The starting design is an 80-residue minibinder that lays its second and third helices against a bacterial ferrous iron transporter FeoA-like domain-containing protein.

Target sequence: MFGFFRKTKTKQCDRNSLFGAEINKAYTIKSIDDGDKEMVHFLNTLGCYAGESITVVSVLSDTFVISIKDARYSIDSDLAKTVLLN

Starting binder: GKQELIEEALRVVGEFLETMEKIVAEFPENIPLRAMLKQFRKLANAFKAKIEKMTEEEIINQYNLQRDVYIEFLKLAAQQ

A model of the two together, with the target as the first chain:
Amino acid sequence: MFGFFRKTKTKQCDRNSLFGAEINKAYTIKSIDDGDKEMVHFLNTLGCYAGESITVVSVLSDTFVISIKDARYSIDSDLAKTVLLN
Amino acid sequence: GKQELIEEALRVVGEFLETMEKIVAEFPENIPLRAMLKQFRKLANAFKAKIEKMTEEEIINQYNLQRDVYIEFLKLAAQQ
């Protein structure tokens, strides 16, 4: 009877984020959808905000290597899912 | 061998984490530094949990990613 643990739907949700991005393809950031204001601020300090270019350089396990303004950063998959793309 | 690589990678990543924690303690109100430490800790914990099952190439690549995050942290901290 408990609906608290919902099975993950198999439908395509949030496919248009860094999590689903093609490697080495430049995308334009649409928005950051994260309820953690400190994480949004962190992304903003990396140059992640609407209208900026971002590329996933590689993915190893849960680690996404991103390139922004010629600098590379590694973020986890949870954070990658918050970066929505045009 | 592989075991020696594992021990060295974890030792160095642990040193990065210690240094980052000390720096964040010097700037406790700095939100970007706190967030970078939080992200680094998550990545380091995942690395430690998976490293025994990784190839040497994967270990080296993951270590390099951790080191790059640490370097970016130091750059940001130096601007404070």

On the binder's second helix, Ile31, Pro32, Ala35 and Met36 cover the target helix bearing His41 and Phe42. Binder Arg34, Lys38 and Lys42 pair with acidic target side chains, while binder Gln39 and Leu43 meet the strand around target Asp76. The third helix adds Gln62, Leu65 and Val69, which rest on the target's strands. All structures and effects here are computed: each verdict comes from scoring a predicted interface, with nothing measured in an assay.

With the starting design as the baseline, a mutant with phenylalanine in place of Leu65 ranks lower. Leucine lies against target Thr63 and Val65, whereas the mutant cannot be placed reliably. The rigid ring may be too bulky for this site.

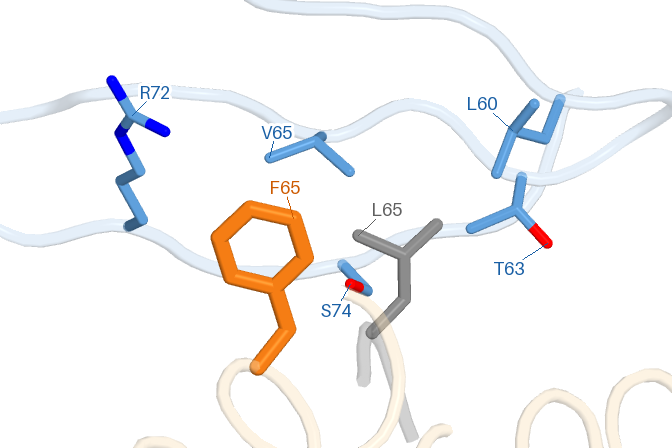
Phenylalanine (orange) in place of binder Leu65 (gray), with target residues including Thr63 and Val65 in blue. Only one of the repeated predictions is pictured each time, with dashes for its possible hydrogen bonds; the discussion ignores those that don't recur across predictions.

Lysine in place of Gln39 is far inferior by the score. The glutamine touches target Met39 and Leu79 and hydrogen-bonds to target Asp76, including its backbone. No dependable pose emerges with lysine. An amide can both donate and accept hydrogen bonds, and a longer side chain that only donates probably cannot reproduce that geometry, even beside an acid.

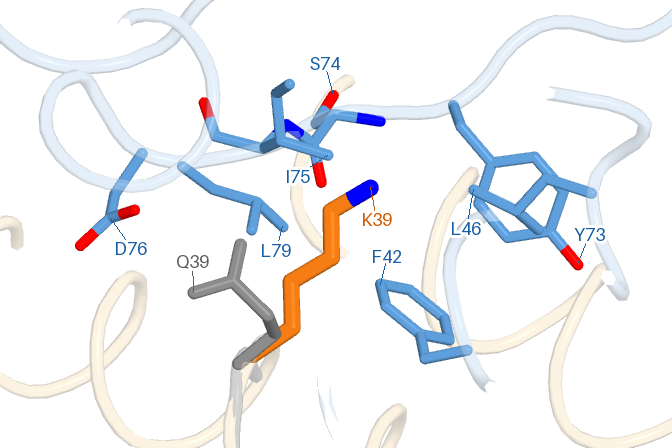
Lysine in place of binder Gln39, laid onto the earlier pose near target Phe42, Asp76 and Leu79.

Isoleucine in place of Val69 is predicted to stabilize the complex, and this mutant becomes the baseline. Both residues touch target Ser74, so no new partner explains the gain. Isoleucine keeps valine's branching and adds a carbon, which may fill the gap between the third helix and the target strand more closely.

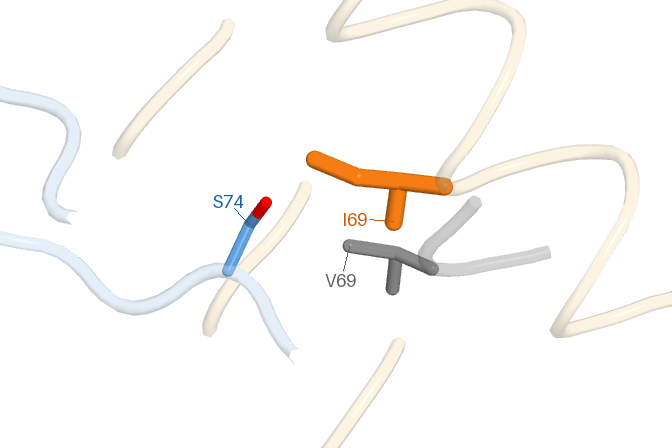
Isoleucine in place of binder Val69, beside target Ser74.

With methionine in place of Lys38, predicted affinity is much lower. Lysine forms a salt bridge with target Asp36 and leans on target Met39, while the mutant's placement is uncertain. Methionine offers a similar reach without the charge, which suggests that this pose depends on the ion pair.

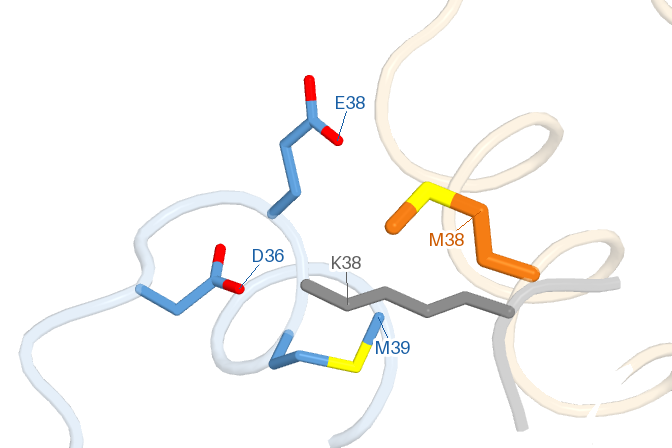
Methionine in place of binder Lys38, with target Asp36, Glu38 and Met39.

Glutamate in place of Leu43 ranks far lower. In the baseline, this second-helix leucine nestles against target Thr63, Ile75 and Asp76. The mutant yields no trustworthy arrangement, plausibly because a carboxylate here would have to shed water next to another negative charge.

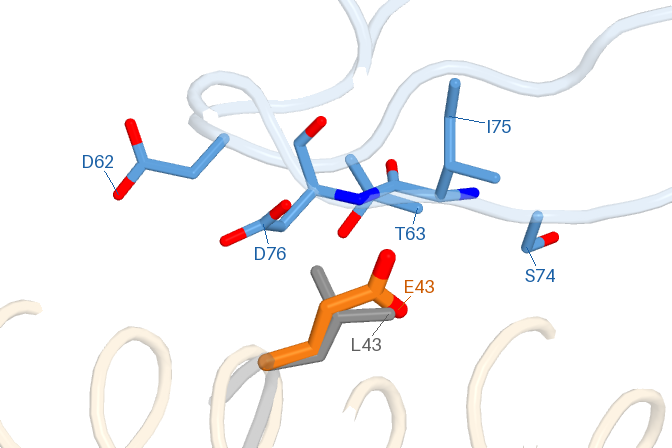
Glutamate in place of binder Leu43, laid onto the earlier pose by target Thr63, Ile75 and Asp76.

Leucine in place of Met36 is inferior by the score. Either side chain reaches target Phe42, but in the mutant binder Leu43 loses touch with target Ile75. A branched residue may settle against the aromatic ring less easily than flexible methionine, nudging the helix.

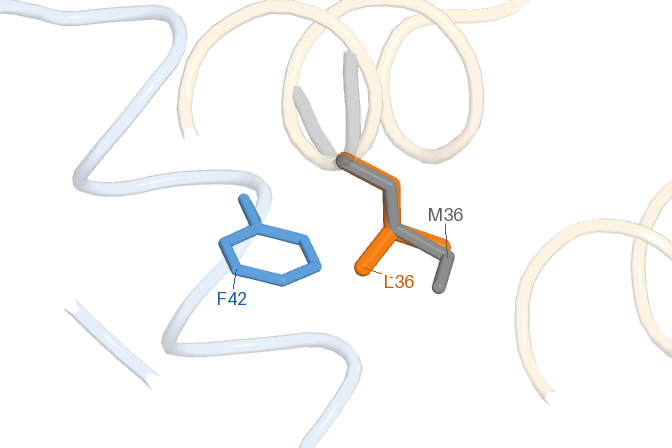
Leucine in place of binder Met36, next to target Phe42.

Arginine in place of Leu65 is predicted to destabilize the complex. It keeps leucine's contacts with target Thr63 and Val65, reaches target Leu60 and hydrogen-bonds to target Ser58, so the contacts alone do not explain the loss. Accommodating so long a side chain may cost more than these additions return.

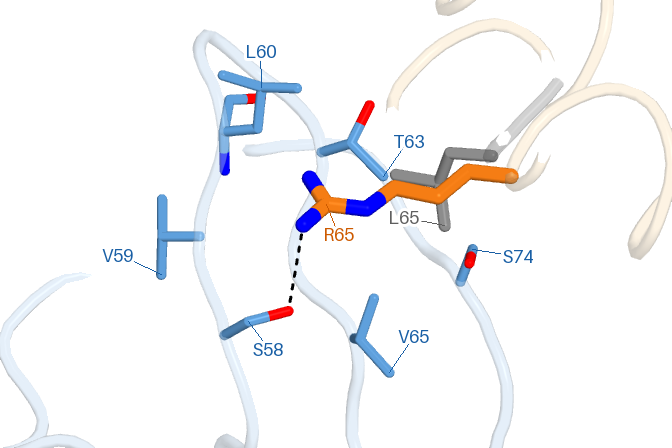
Arginine in place of binder Leu65, among target Ser58, Leu60, Thr63 and Val65.

The mutant with methionine in place of Leu43 ranks lower. Contact with target Thr63 and Asp76 survives, while that with target Ile75 goes. Since both residues are nonpolar, shape seems to matter here as well as hydrophobicity.

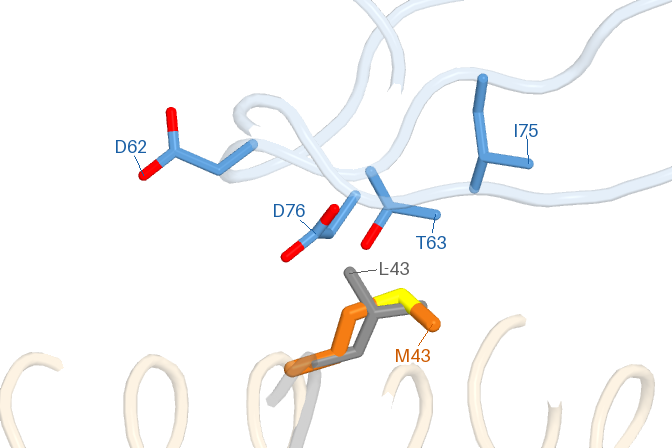
Methionine in place of binder Leu43, with target Thr63, Ile75 and Asp76.

Lysine in place of Leu43 gives a much lower predicted affinity. Leucine's fit against the target strands gives way to a complex that cannot be modelled with confidence. With both charges faring badly, the site appears to need a nonpolar side chain despite the neighboring target Asp76.

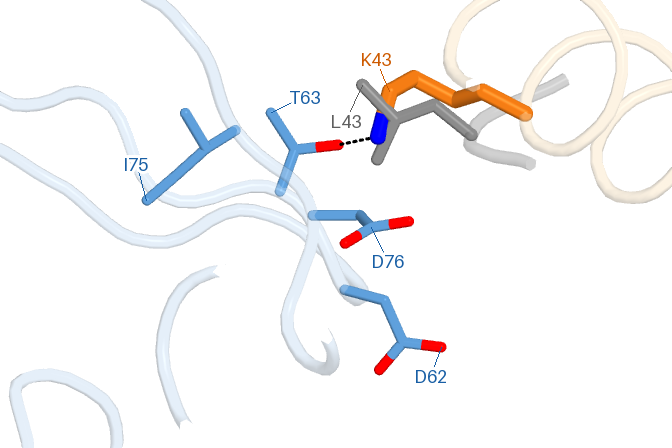
Lysine in place of binder Leu43, near target Asp62, Thr63, Ile75 and Asp76.

Isoleucine in place of Pro32 leaves the ranking about level, and the baseline keeps proline. Proline only grazes target Phe42, whereas isoleucine rests on both that ring and target Thr45, and binder Lys38 gains a salt bridge to target Glu38. The added contacts bring no evident benefit.

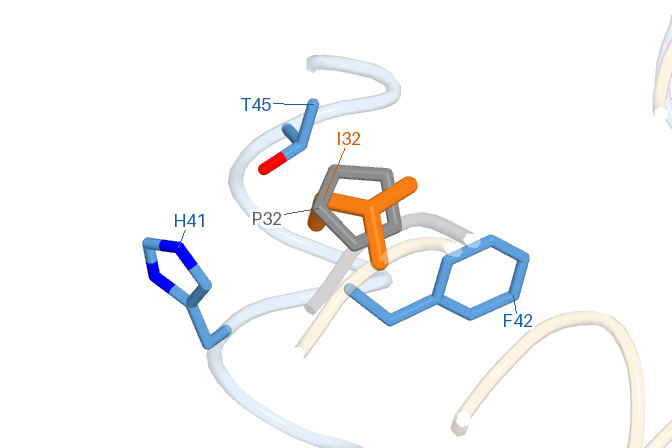
Isoleucine in place of binder Pro32, facing target His41, Phe42 and Thr45.

Isoleucine in place of Leu43 is roughly equivalent by the score and is not carried forward. Of leucine's target partners it keeps Asp76 and gives up Thr63 and Ile75. Losing Ile75 is therefore unlikely to explain the earlier declines by itself, and a compact, branched hydrocarbon may be what position 43 needs.

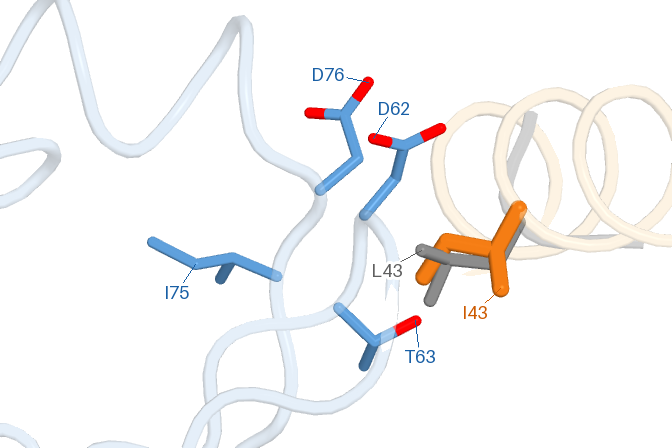
Isoleucine in place of binder Leu43, alongside target Thr63, Ile75 and Asp76.

Tryptophan in place of Leu65 is predicted to destabilize the complex severely. Where leucine fits against target Thr63 and Val65, the large indole leaves the binder without a convincing placement. Together with phenylalanine and arginine, it points to a size limit at this position.

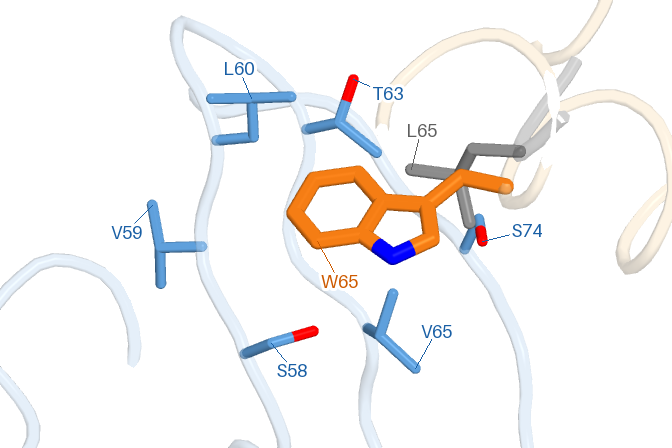
Tryptophan in place of binder Leu65, with target Leu60, Thr63, Val65 and Ser74.

A mutant carrying isoleucine in place of Met36 ranks far lower. As with leucine here, contact with target Phe42 remains and binder Leu43 parts from target Ile75. The contacts do not account for the steeper fall, though branching nearer the backbone may further restrict the fit against the ring.

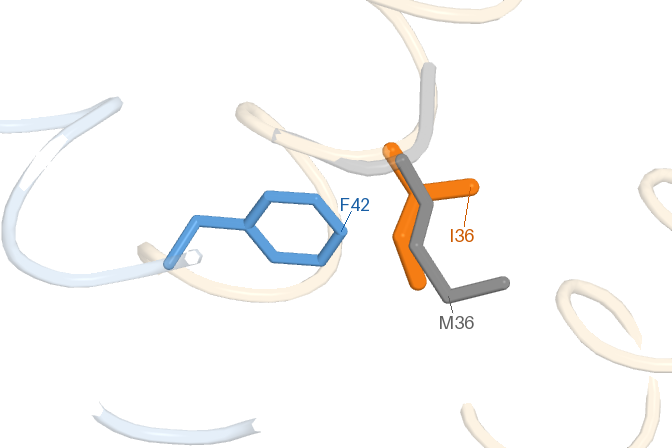
Isoleucine in place of binder Met36, beside target Phe42.

Leucine in place of Gln66 is far superior by the score, and it joins Ile69 in the baseline. Neither residue at this third-helix position touches the target consistently, but the pose shifts. Binder Met36 gains target Tyr73, and binder Gln39 gains target Phe42 and Ser74. Meanwhile binder Arg34 and Lys38 lose their salt bridges to target Glu38 and Asp36, and Lys38 also leaves target Met39. The effect seems indirect: leucine may alter how the binder's helices pack together, presenting a better-fitting face.

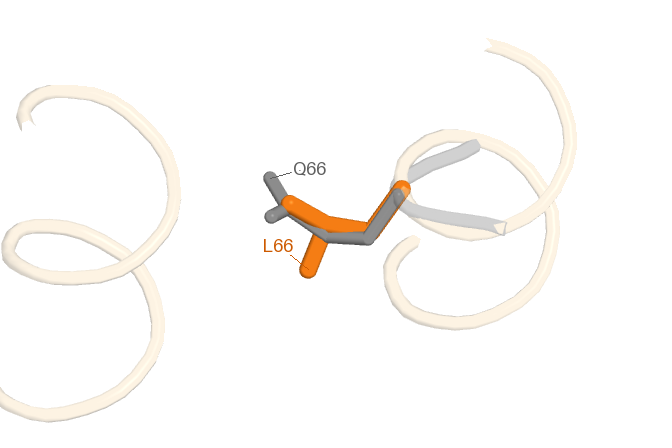
Leucine in place of binder Gln66, with the old binder laid onto the new pose and no target residue close enough to draw.

With aspartate in place of Leu65, predicted affinity is about unchanged, and leucine stays. In the shifted pose, leucine touches target Val57, Val65 and Arg72. Aspartate keeps the Val65 contact and forms a salt bridge with Arg72, but binder Asp68 loses its own bridge to that arginine, and binder Gln62 loses a hydrogen bond to target Ser58. Gains and losses plausibly cancel.

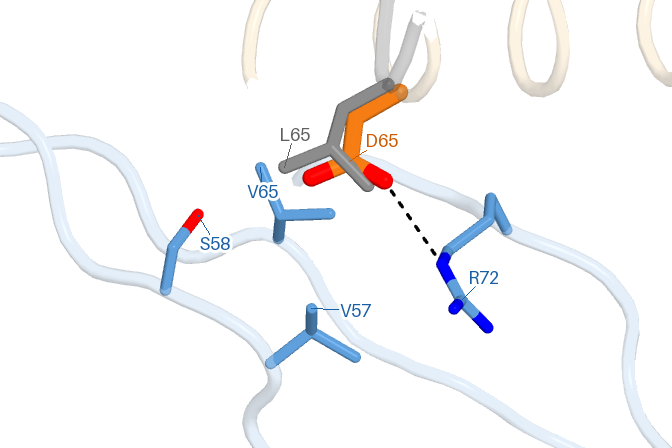
Aspartate in place of binder Leu65, among target Val57, Ser58, Val65 and Arg72.

Valine in place of Ile69, a return to the starting residue, ranks about level, so the baseline retains isoleucine. Isoleucine spans target Val65, Arg72, Tyr73 and Ser74, of which valine keeps Arg72 and Tyr73. Binder Ile31, Pro32 and Leu43 also lose contact with target Glu38, His41 and Leu60, respectively. The extra carbon that helped in the earlier pose seems dispensable in this one, for reasons the contacts do not reveal.

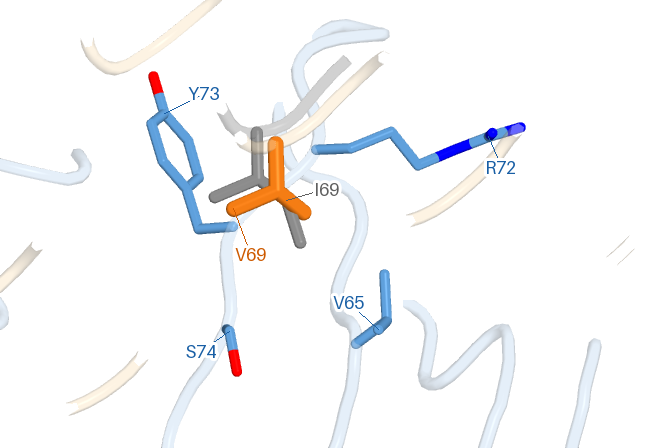
Valine in place of binder Ile69, with target Val65, Arg72, Tyr73 and Ser74.

Glutamine in place of Ala35 is essentially neutral by the score, and the mutation is not kept. Both residues lie against target Phe42. The position apparently has room for a longer, polar side chain without rewarding it.

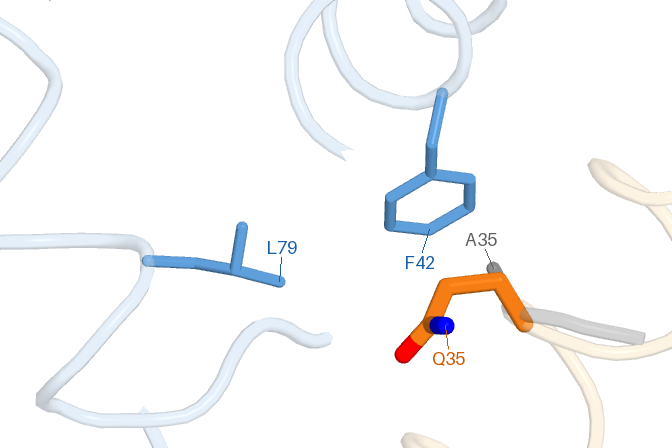
Glutamine in place of binder Ala35, near target Phe42 and Leu79.

The best design overall carries leucine in place of Gln66 and isoleucine in place of Val69. It ranks far higher than the start, and its interface is predicted with confidence.

Final binder: GKQELIEEALRVVGEFLETMEKIVAEFPENIPLRAMLKQFRKLANAFKAKIEKMTEEEIINQYNLLRDIYIEFLKLAAQQ

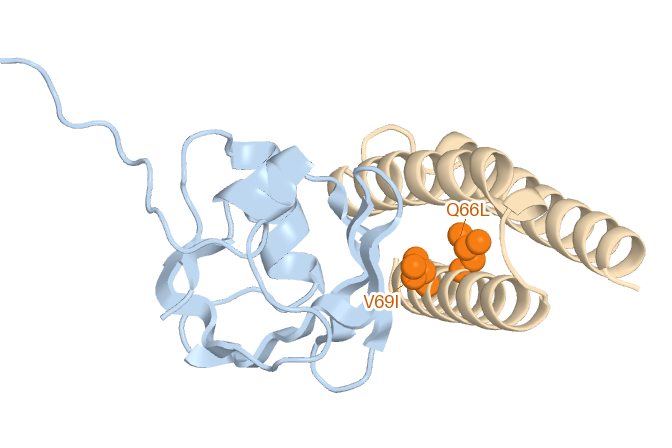
The whole final complex, with the target pale blue, the binder pale orange and the changed side chains, Leu66 and Ile69, as orange spheres.

Against this target, the predictions favor a second helix built around three residues. Flexible Met36 lies against target Phe42 and Tyr73, the amide of Gln39 hydrogen-bonds to target Asp76, and a branched nonpolar residue at 43 covers the target strands. Binder Lys42 adds a salt bridge to Asp76. Binder Lys38 seems important in the earlier pose, although its bridge is absent from the final one.

On the third helix, they favor a side chain of modest size at 65, isoleucine or, after the shift, valine at 69, and above all leucine at 66, which helps without any steady target contact. Binder Gln62 and Asp68 supply polar links to target Ser58 and Arg72, though neither is tested by mutation. The choices to avoid, judged in the earlier pose, are leucine or isoleucine at 36, methionine at 38, lysine at 39, either charge or methionine at 43, and aromatic rings or arginine at 65. Added contacts alone are a poor guide: the predictions appear to reward side-chain shape and the seating of the two helices together.